# Mutating a nanobody against a PTS EIIB type-2 domain-containing protein

The target is a PTS EIIB type-2 domain-containing protein: MKQKLIVACGSGVATSQTIASKIASQFEDDGIDFVVEAVDYKSIQNELPSAGIYVYVAQPDEAVLAKADELGIKVFPGIPFLTGMGMAEVYQEIVTVINERG

The starting binder is a nanobody, numbered sequentially along its chain: EVQVVESGGGLVQPGGSLRLSCAASGFSSGSYIYNIGWYRQAPGNQHERVAIIDLDGRTEYPDSVKGRFTISRDNAKNTGYLQMNSLKSEDTAVYYCATYILDADENFYLYWGQGTQVTVSS

Backbone model:
């Protein structure tokens, strides 16, 4: 079963949906078949076990980061996809993680 | 509400320097500036980002201005700066400050200043 990339933010899913759409569009352009899903941060504890990659908007609290580390989930900032600053580097790191799991 | 005010534009000869300032105010409780960016638009062209700086002071520049332009920020004053050196006629444009603000609910907003004209001419 394919693992998925989740994008989460604390106020519904509007910001995370925009980031998820940008990532999914780039995956499509690069021929990467990997699920991208925007979720509400209130659901993060239930969503983390099914994710391989977690993209955040605001810095997650330490408990969420500790759980991601325990589950082997790689964590990346999402704001680069909104500003364009550092986007290529974060995206390449995400692609590297996907390839290592493949 | 959030206000972004640019200053420092003007007329300068080729090879000259200008320093632009970008002051932001009117934040809601728990909001802060995540990134500050400078963009420019010349008549008939698409706008172009010429500098961006994050909270940690990391910066990016396109090749067209790298080595000549320097962005900085003063977080205590919610102010960004663009030092422009070795100006060329192709740098003539309206320069806009963009502030990327994250609020307490993790909404991400982009606020623009009014623009300040920079003209590089003999």
């Amino acid at each position: 079963m394919k693992q998925k990339l989740i994008v989460a933010c604390g106020s519904g899913v509007a910001t995370s949906q925009t980031i998820a759409s940008k990532i999914a569009s780039q995956f499509e352009d690069d021929g990467i078949d990997f699920v991208v899903e925007a979720v509400d941060y209130k659901s993060i504890q239930n969503e983390l076990p099914s994710a391989g990659i977690y993209v955040y908007v605001a810095q997650p609290d330490e408990a969420v980061l500790a759980k991601a580390d325990e589950l082997g989930i790689k964590v990346f900032p999402g704001i680069p996809f909104l500003t364009g600053m550092g986007m290529a580097e974060v995206y390449q790191e995400i692609v590297t993680v996907i390839n290592e799991r493949g | 509400e959030v206000q972004v005010v640019e200053s420092g534009g003007g007329l300068v000869q080729p090879g000259g320097s200008l320093r632009l300032s970008c002051a932001a105010s009117g934040f809601s409780s728990g909001s802060y500036i995540y990134n500050i960016g400078w963009y420019r638009q010349a008549p008939g062209n698409q706008h172009e980002r010429v500098a961006i700086i994050d909270l940690d002071g990391r910066t990016e520049y396109p090749d067209s201005v790298k080595g000549r332009f320097t962005i900085s920020r003063d977080n205590a004053k919610n102010t960004g700066y663009l030092q422009m050196n070795s100006l060329k006629s192709e740098d003539t444009a309206v320069y806009y400050c963009a502030t990327y603000i994250l609020d307490a609910d993790e909404n991400f907003y982009l606020y623009w200043g009014q623009g300040t004209q920079v003209t590089v001419s003999s």

All structures and outcomes here come from computation, not from experiment.

## Round 1: D105→R

The binder's D105, in CDR3, rests against the target's S11, and their backbones share a hydrogen bond. How is predicted binding affected when arginine reverses the charge here?

It isn't, really. The starting design remains the template, the best design so far and the one the next mutation is made on. R105 still hydrogen-bonds to target S11 through its backbone, which may be why the side chain matters little at this stage.

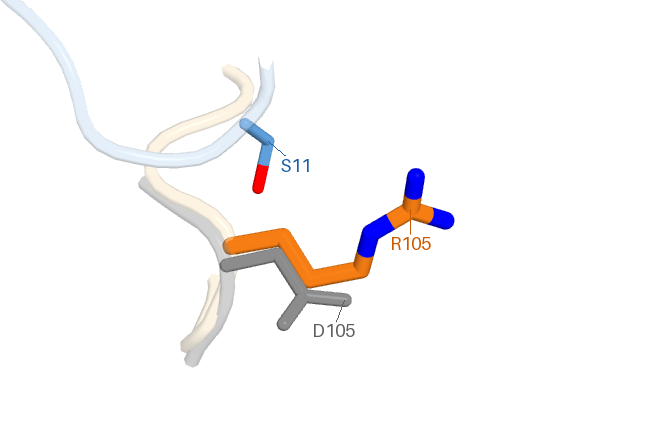
D105→R beside target S11, with the old side chain in gray, the new one in orange and the target in blue. Here and below, any dashes link polar atoms that lie close in one sampled model; the description keeps to bonds found in a majority of the models.

## Round 2: N35→V and Y100→K

In the binder, N35 of CDR1 only grazes target I79, T83 and M85, while Y100 of CDR3 leans on target T83. With valine and lysine in their places, does the binder hold the target more or less avidly?

Less avidly, the prediction suggests, and the template stays. The complex cannot be modelled reliably, so there are no new contacts to examine, and neither mutation can be singled out.

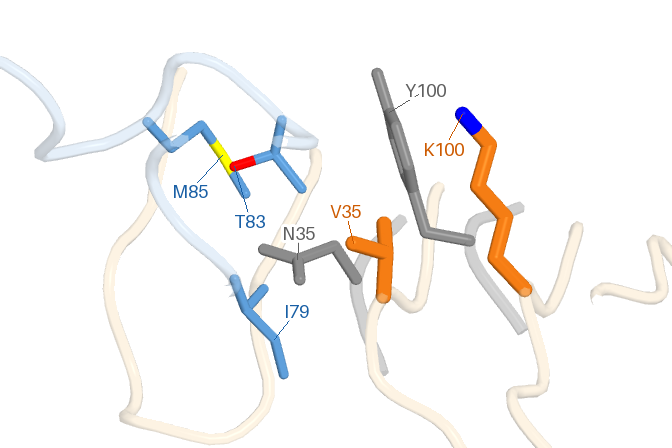
N35→V and Y100→K with target I79, T83 and M85.

## Round 3: Y34→Q

The binder's Y34, in CDR1, lies against I79 in a target helix. Does exchanging its aromatic ring for glutamine leave affinity intact?

No, predicted affinity actually increases, and Y34→Q joins the template. Q34 still touches target I79. Meanwhile, binder F108 leaves target T83 and gains a hydrogen bond from its backbone to target T15. The slimmer side chain may let CDR3 settle differently.

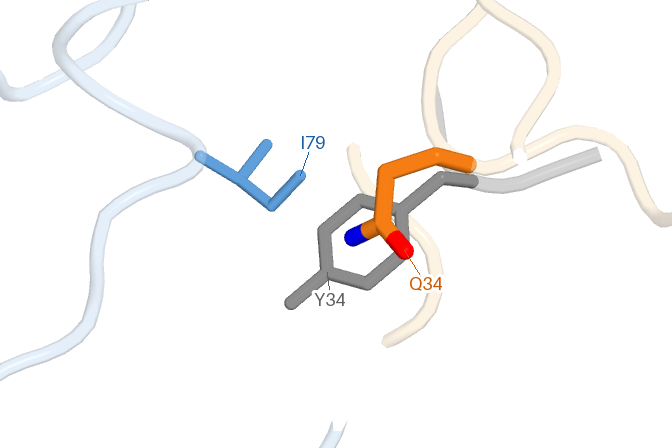
Y34→Q next to target I79.

## Round 4: E106→I and F108→V

In CDR3, E106 contacts target C9, G10, V57 and A58, and hydrogen-bonds to the target at G10, A58 and T15. Binder F108 covers target I79 and L82, with its backbone bonded to T15. How is binding affected by isoleucine at 106 and valine at 108?

Positively, in the model, and both are carried forward. I106 nestles among target C9, Y41, V57 and A58 and bonds to G10, backbone to backbone. V108 keeps the bond to target T15 and touches T15 and L82. Binder D105 now bonds to the backbones of target G10 and S11, and binder I52 reaches target T83.

The largely nonpolar patch around position 106 probably suits a hydrocarbon better than a carboxylate, which is costly to strip of water. Still, the gain belongs to the pair.

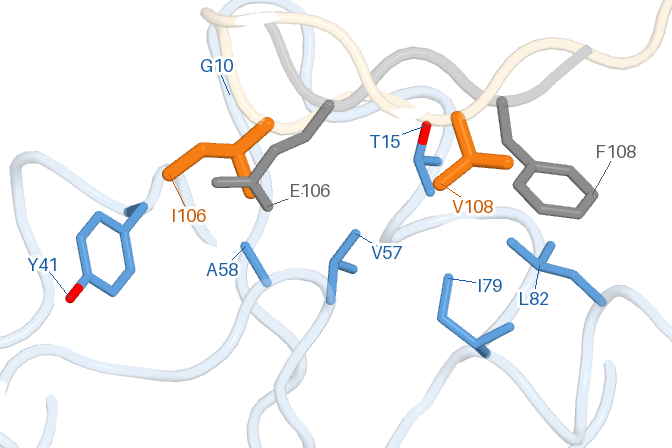
E106→I and F108→V among target G10, T15, Y41, V57, A58, I79 and L82.

## Round 5: N35→A and I106→E

Binder N35 now sits against target T83, and I106 occupies the patch formed by target C9, Y41, V57 and A58. After the first shrinks to alanine and the second returns to glutamate, is binding more or less avid?

Far less avid, by prediction, so neither is kept. A35 scarcely reaches target T83, and E106 retains only A58 of the patch. Lost nonpolar contact is a plausible cause, though either mutation could contribute.

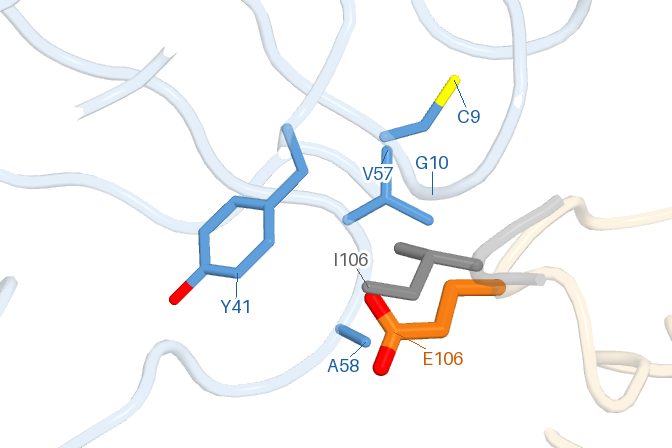
I106→E with target C9, G10, Y41, V57 and A58.

## Round 6: T59→V

The binder's T59, in CDR2, just brushes target M85. Does valine, which has a methyl where threonine has a hydroxyl, leave affinity intact?

Yes, computed affinity is about the same, and the template keeps T59. V59 makes the same glancing contact, so this position seems to contribute little.

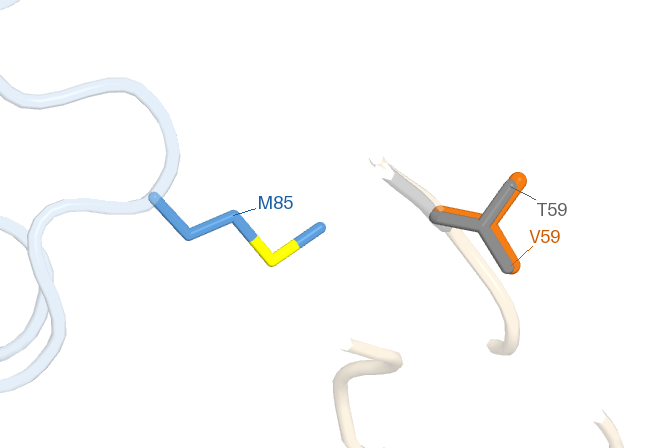
T59→V near target M85.

## Round 7: N107→I

In CDR3, N107 forms a hydrogen bond with target T15. What happens to binding when isoleucine replaces it?

It is predicted to weaken, and N107 stays. I107 lies against target G10 and S11, but its side chain cannot hydrogen-bond, and binder D105 also loses its bond to the backbone of target S11. The added packing apparently fails to repay those polar contacts.

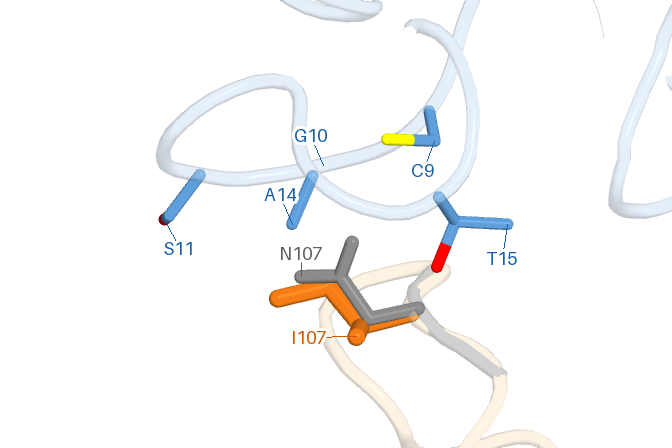
N107→I with target C9, G10, S11, A14 and T15.

## Round 8: N35→L

Binder N35 places a small polar side chain against target T83. With nonpolar leucine there, does the binder grip more or less tightly?

Much less tightly, according to the model, and the mutation is dropped. L35 touches both T83 and M85 on the target, but binder I52 loses contact with T83 and binder E60 loses its hydrogen bond to target G86. Leucine may crowd CDR2 out of position, so a residue's own contacts are only part of the story.

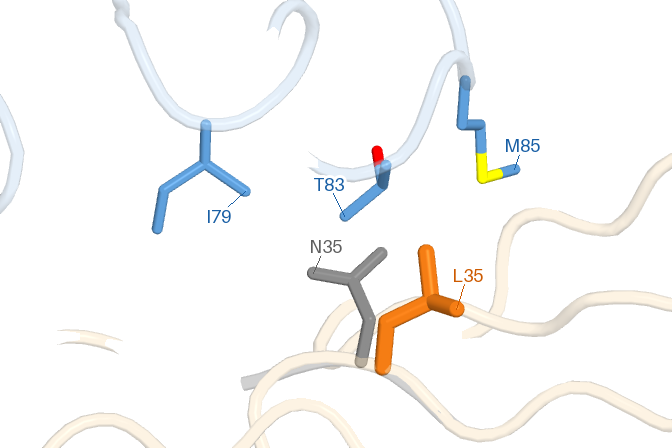
N35→L beside target I79, T83 and M85.

## Round 9: T59→V and D105→Y

Binder T59 hardly meets target M85. Binder D105 now rests on target G10, bonds to it backbone to backbone, and uses its side chain to bond to the backbone of target S11. Does affinity survive valine at 59 and tyrosine at 105?

No, predicted affinity drops, and the template is unchanged. V59 stays peripheral and binder V108 gains contact with target I79, but Y105 keeps only the backbone bond to target G10. Since T59→V alone is neutral, D105→Y is the likely cause. Aspartate's bond to target S11 appears only in round 4, which could explain why replacing it costs nothing in round 1.

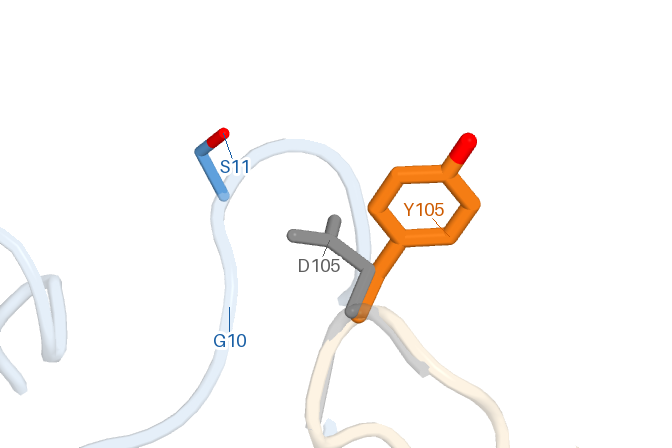
D105→Y with target G10 and S11.

## Round 10: E60→S and D105→K

In CDR2, E60 lies along target M85 and hydrogen-bonds to the backbone of target G86. Binder D105 holds the target loop at G10 and S11. How is binding affected by turning these acids into serine and lysine, respectively?

Very negatively, in the prediction, and both are discarded. No dependable model of the complex emerges. Each mutation removes a carboxylate that bonds to the target's backbone, but their effects cannot be separated.

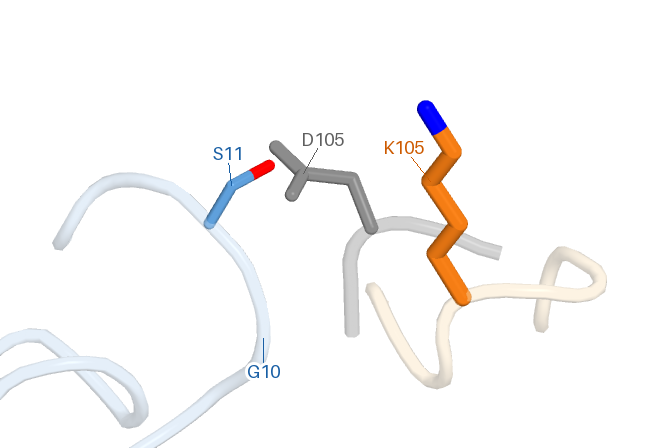
D105→K with target G10 and S11.

## Round 11: S28→T

The binder's S28, in CDR1, has no lasting contact with the target. After it becomes threonine, is binding more or less avid?

Apparently neither: modelled binding looks unchanged, and the template keeps serine. T28 makes no lasting contact either, so its extra methyl presumably has nothing to act on.

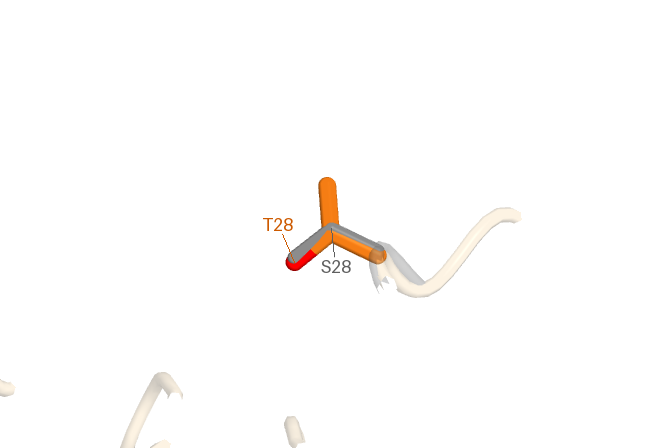
S28→T, with no target residue close enough to be drawn.

## Round 12: I52→Q and D105→H

In CDR2, I52 presses against target T83 and M85, while binder D105 bonds to target G10 and S11. Do glutamine at 52 and histidine at 105 leave affinity intact?

No, computed affinity falls, and neither is adopted. Q52 still touches target M85 and adds a hydrogen bond to the backbone of T83. H105 keeps only the backbone bond to target G10. This echoes the loss seen with tyrosine, although a more polar residue at 52 may also carry a cost.

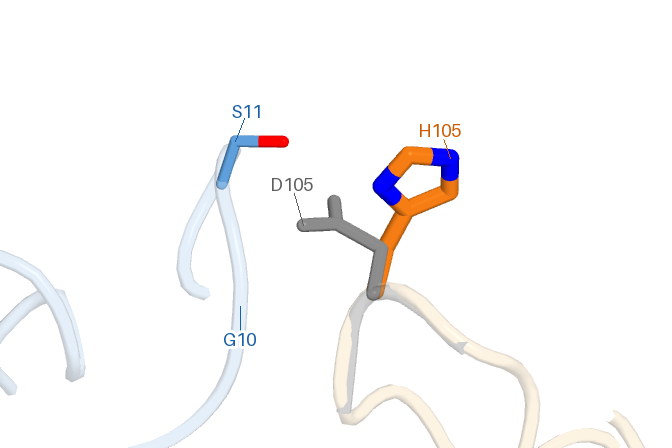
D105→H with target G10 and S11.

## Round 13: I106→D and V108→L

Binder I106 contacts target C9, Y41, V57 and A58, and binder V108 meets target T15 and L82. How does binding respond to aspartate at 106 and leucine at 108?

It is predicted to suffer greatly, so the template stands. D106 touches target C9, G10 and A58 but loses Y41, V57 and the backbone bond to G10. L108 keeps target L82 and the bond to T15, though it no longer nestles against T15. As in round 5, a charge in the nonpolar patch is a reasonable suspect, but again it is not tested alone.

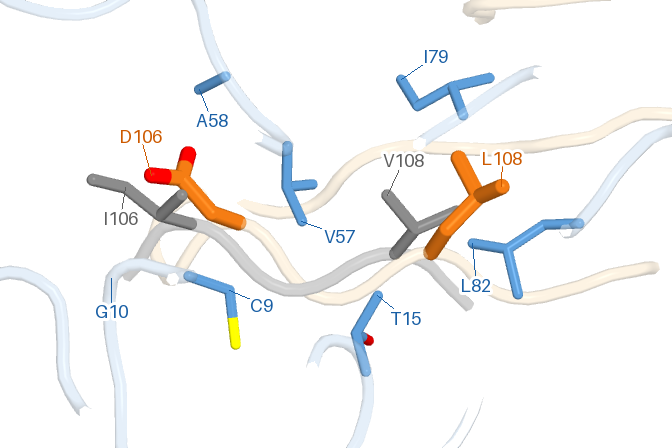
I106→D and V108→L among target C9, G10, T15, V57, A58, I79 and L82.

## Round 14: Y100→S

The binder's large, aromatic Y100 rests on target T83. Cut down to serine, does it leave a more or a less avid binder?

A far less avid one, the calculation indicates, and serine is rejected. The binder can no longer be placed on the target with confidence. The ring may provide a surface that serine is too small to supply.

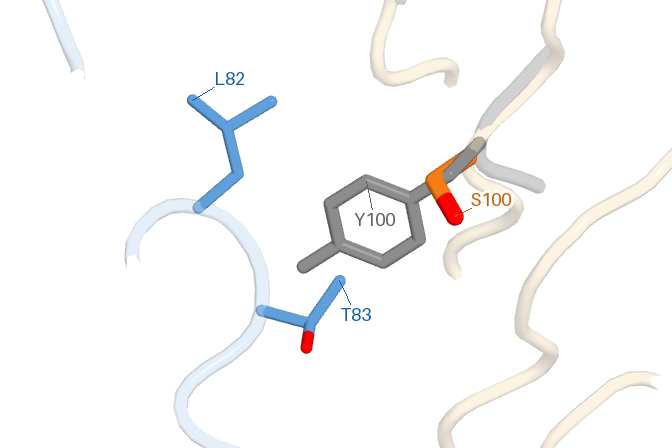
Y100→S near target L82 and T83.

## Round 15: G30→D and Y100→W

Binder G30, in CDR1, makes no consistent contact with the target, and binder Y100 leans on target T83. Is affinity left as it was by aspartate at 30 and tryptophan at 100?

No, predicted affinity rises, and both enter the template. D30 finds no steady partner, W100 rests on target T83, and binder I52 loses its contact with that residue. The broader ring may cover the spot better, but the contacts do not explain the gain, and G30→D could share the credit.

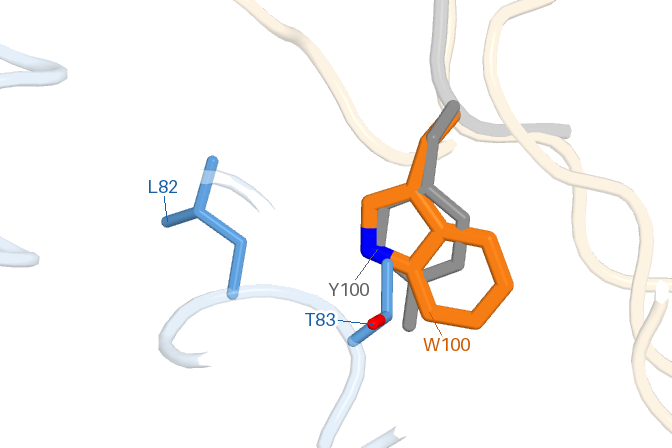
Y100→W near target L82 and T83.

## Round 16: E60→T

Binder E60 still lies along target M85 and bonds to the backbone of target G86. How is binding affected by a shorter, uncharged threonine?

Very negatively, the model predicts, and E60 is retained. There is no trustworthy structure to inspect. Threonine, like serine in round 10, probably lacks the reach to bond to target G86, and this time no second mutation clouds the result.

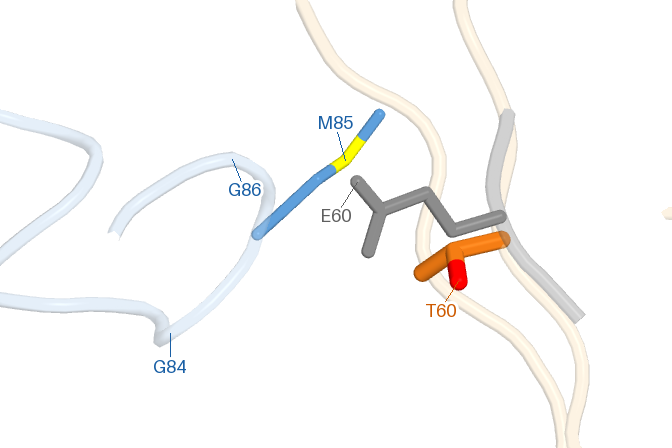
E60→T with target G84, M85 and G86.

## Round 17: I53→V and N107→Y

In CDR2, I53 only skims target M85. Binder N107 hydrogen-bonds to target T15 and to the backbone of target S11. With valine at 53 and tyrosine at 107, does the binder hold on more or less avidly?

Much less avidly, by prediction, and neither is kept. V53 remains marginal. Y107 keeps the bond to target S11 and touches A14, but loses the bond to T15. Next door, binder I106 loses target C9, Y41 and its backbone bond to G10, which it now just rests against. The bulky ring may dislodge its neighbour, although a part for I53→V cannot be excluded.

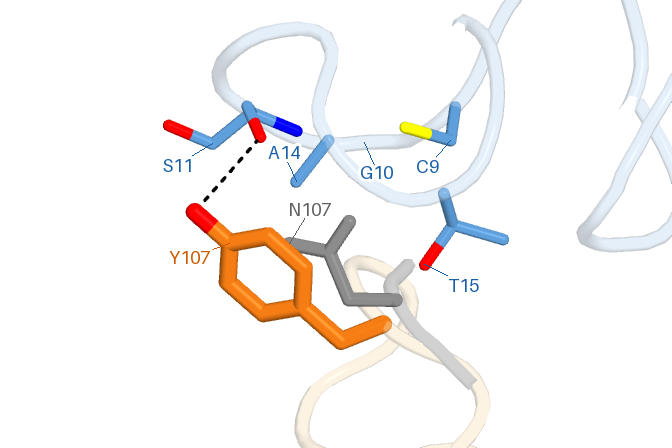
N107→Y with target C9, G10, S11, A14 and T15.

## The final design: G30→D, Y34→Q, Y100→W, E106→I and F108→V

The best design overall is the template from round 15. It is predicted to bind far better than the starting nanobody, and its interface is modelled with confidence.

Its sequence is: EVQVVESGGGLVQPGGSLRLSCAASGFSSDSYIQNIGWYRQAPGNQHERVAIIDLDGRTEYPDSVKGRFTISRDNAKNTGYLQMNSLKSEDTAVYYCATWILDADINVYLYWGQGTQVTVSS

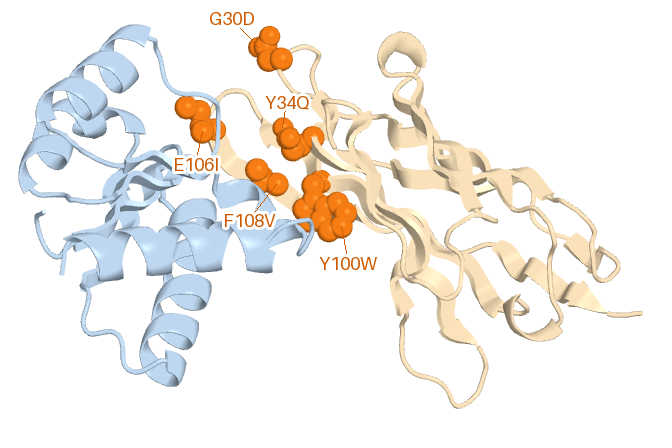
The whole final complex, with the target in pale blue, the binder in pale orange and the side chains that differ from the start as orange spheres.

## What this target wants from a binder

In CDR3, the predictions favor nonpolar side chains alternating with small polar ones. Binder I106 occupies the patch of target C9, Y41, V57 and A58, and V108, introduced with it, meets target T15 and L82. Beside them, binder D105 and N107 hydrogen-bond to target G10, S11 and T15.

Around target T83, the predictions favor a large aromatic residue at binder position 100 and a small polar asparagine at 35. Glutamine does better than tyrosine at binder position 34, against target I79. Binder E60 appears to need its long acidic side chain to reach target G86. Binder I52 and D54 also touch target M85, and framework R49 bonds to the backbone of target T83, though none of these three is tested alone.

The predictions disfavor shortening binder E60, putting serine at 100 or leucine at 35, and giving up the amide at 107. Designs with an acid at 106, or without aspartate at 105 once it bonds to target S11, also fare worse, always alongside a second mutation. Conservative changes at the peripheral binder positions 28 and 59 are expected to make little difference.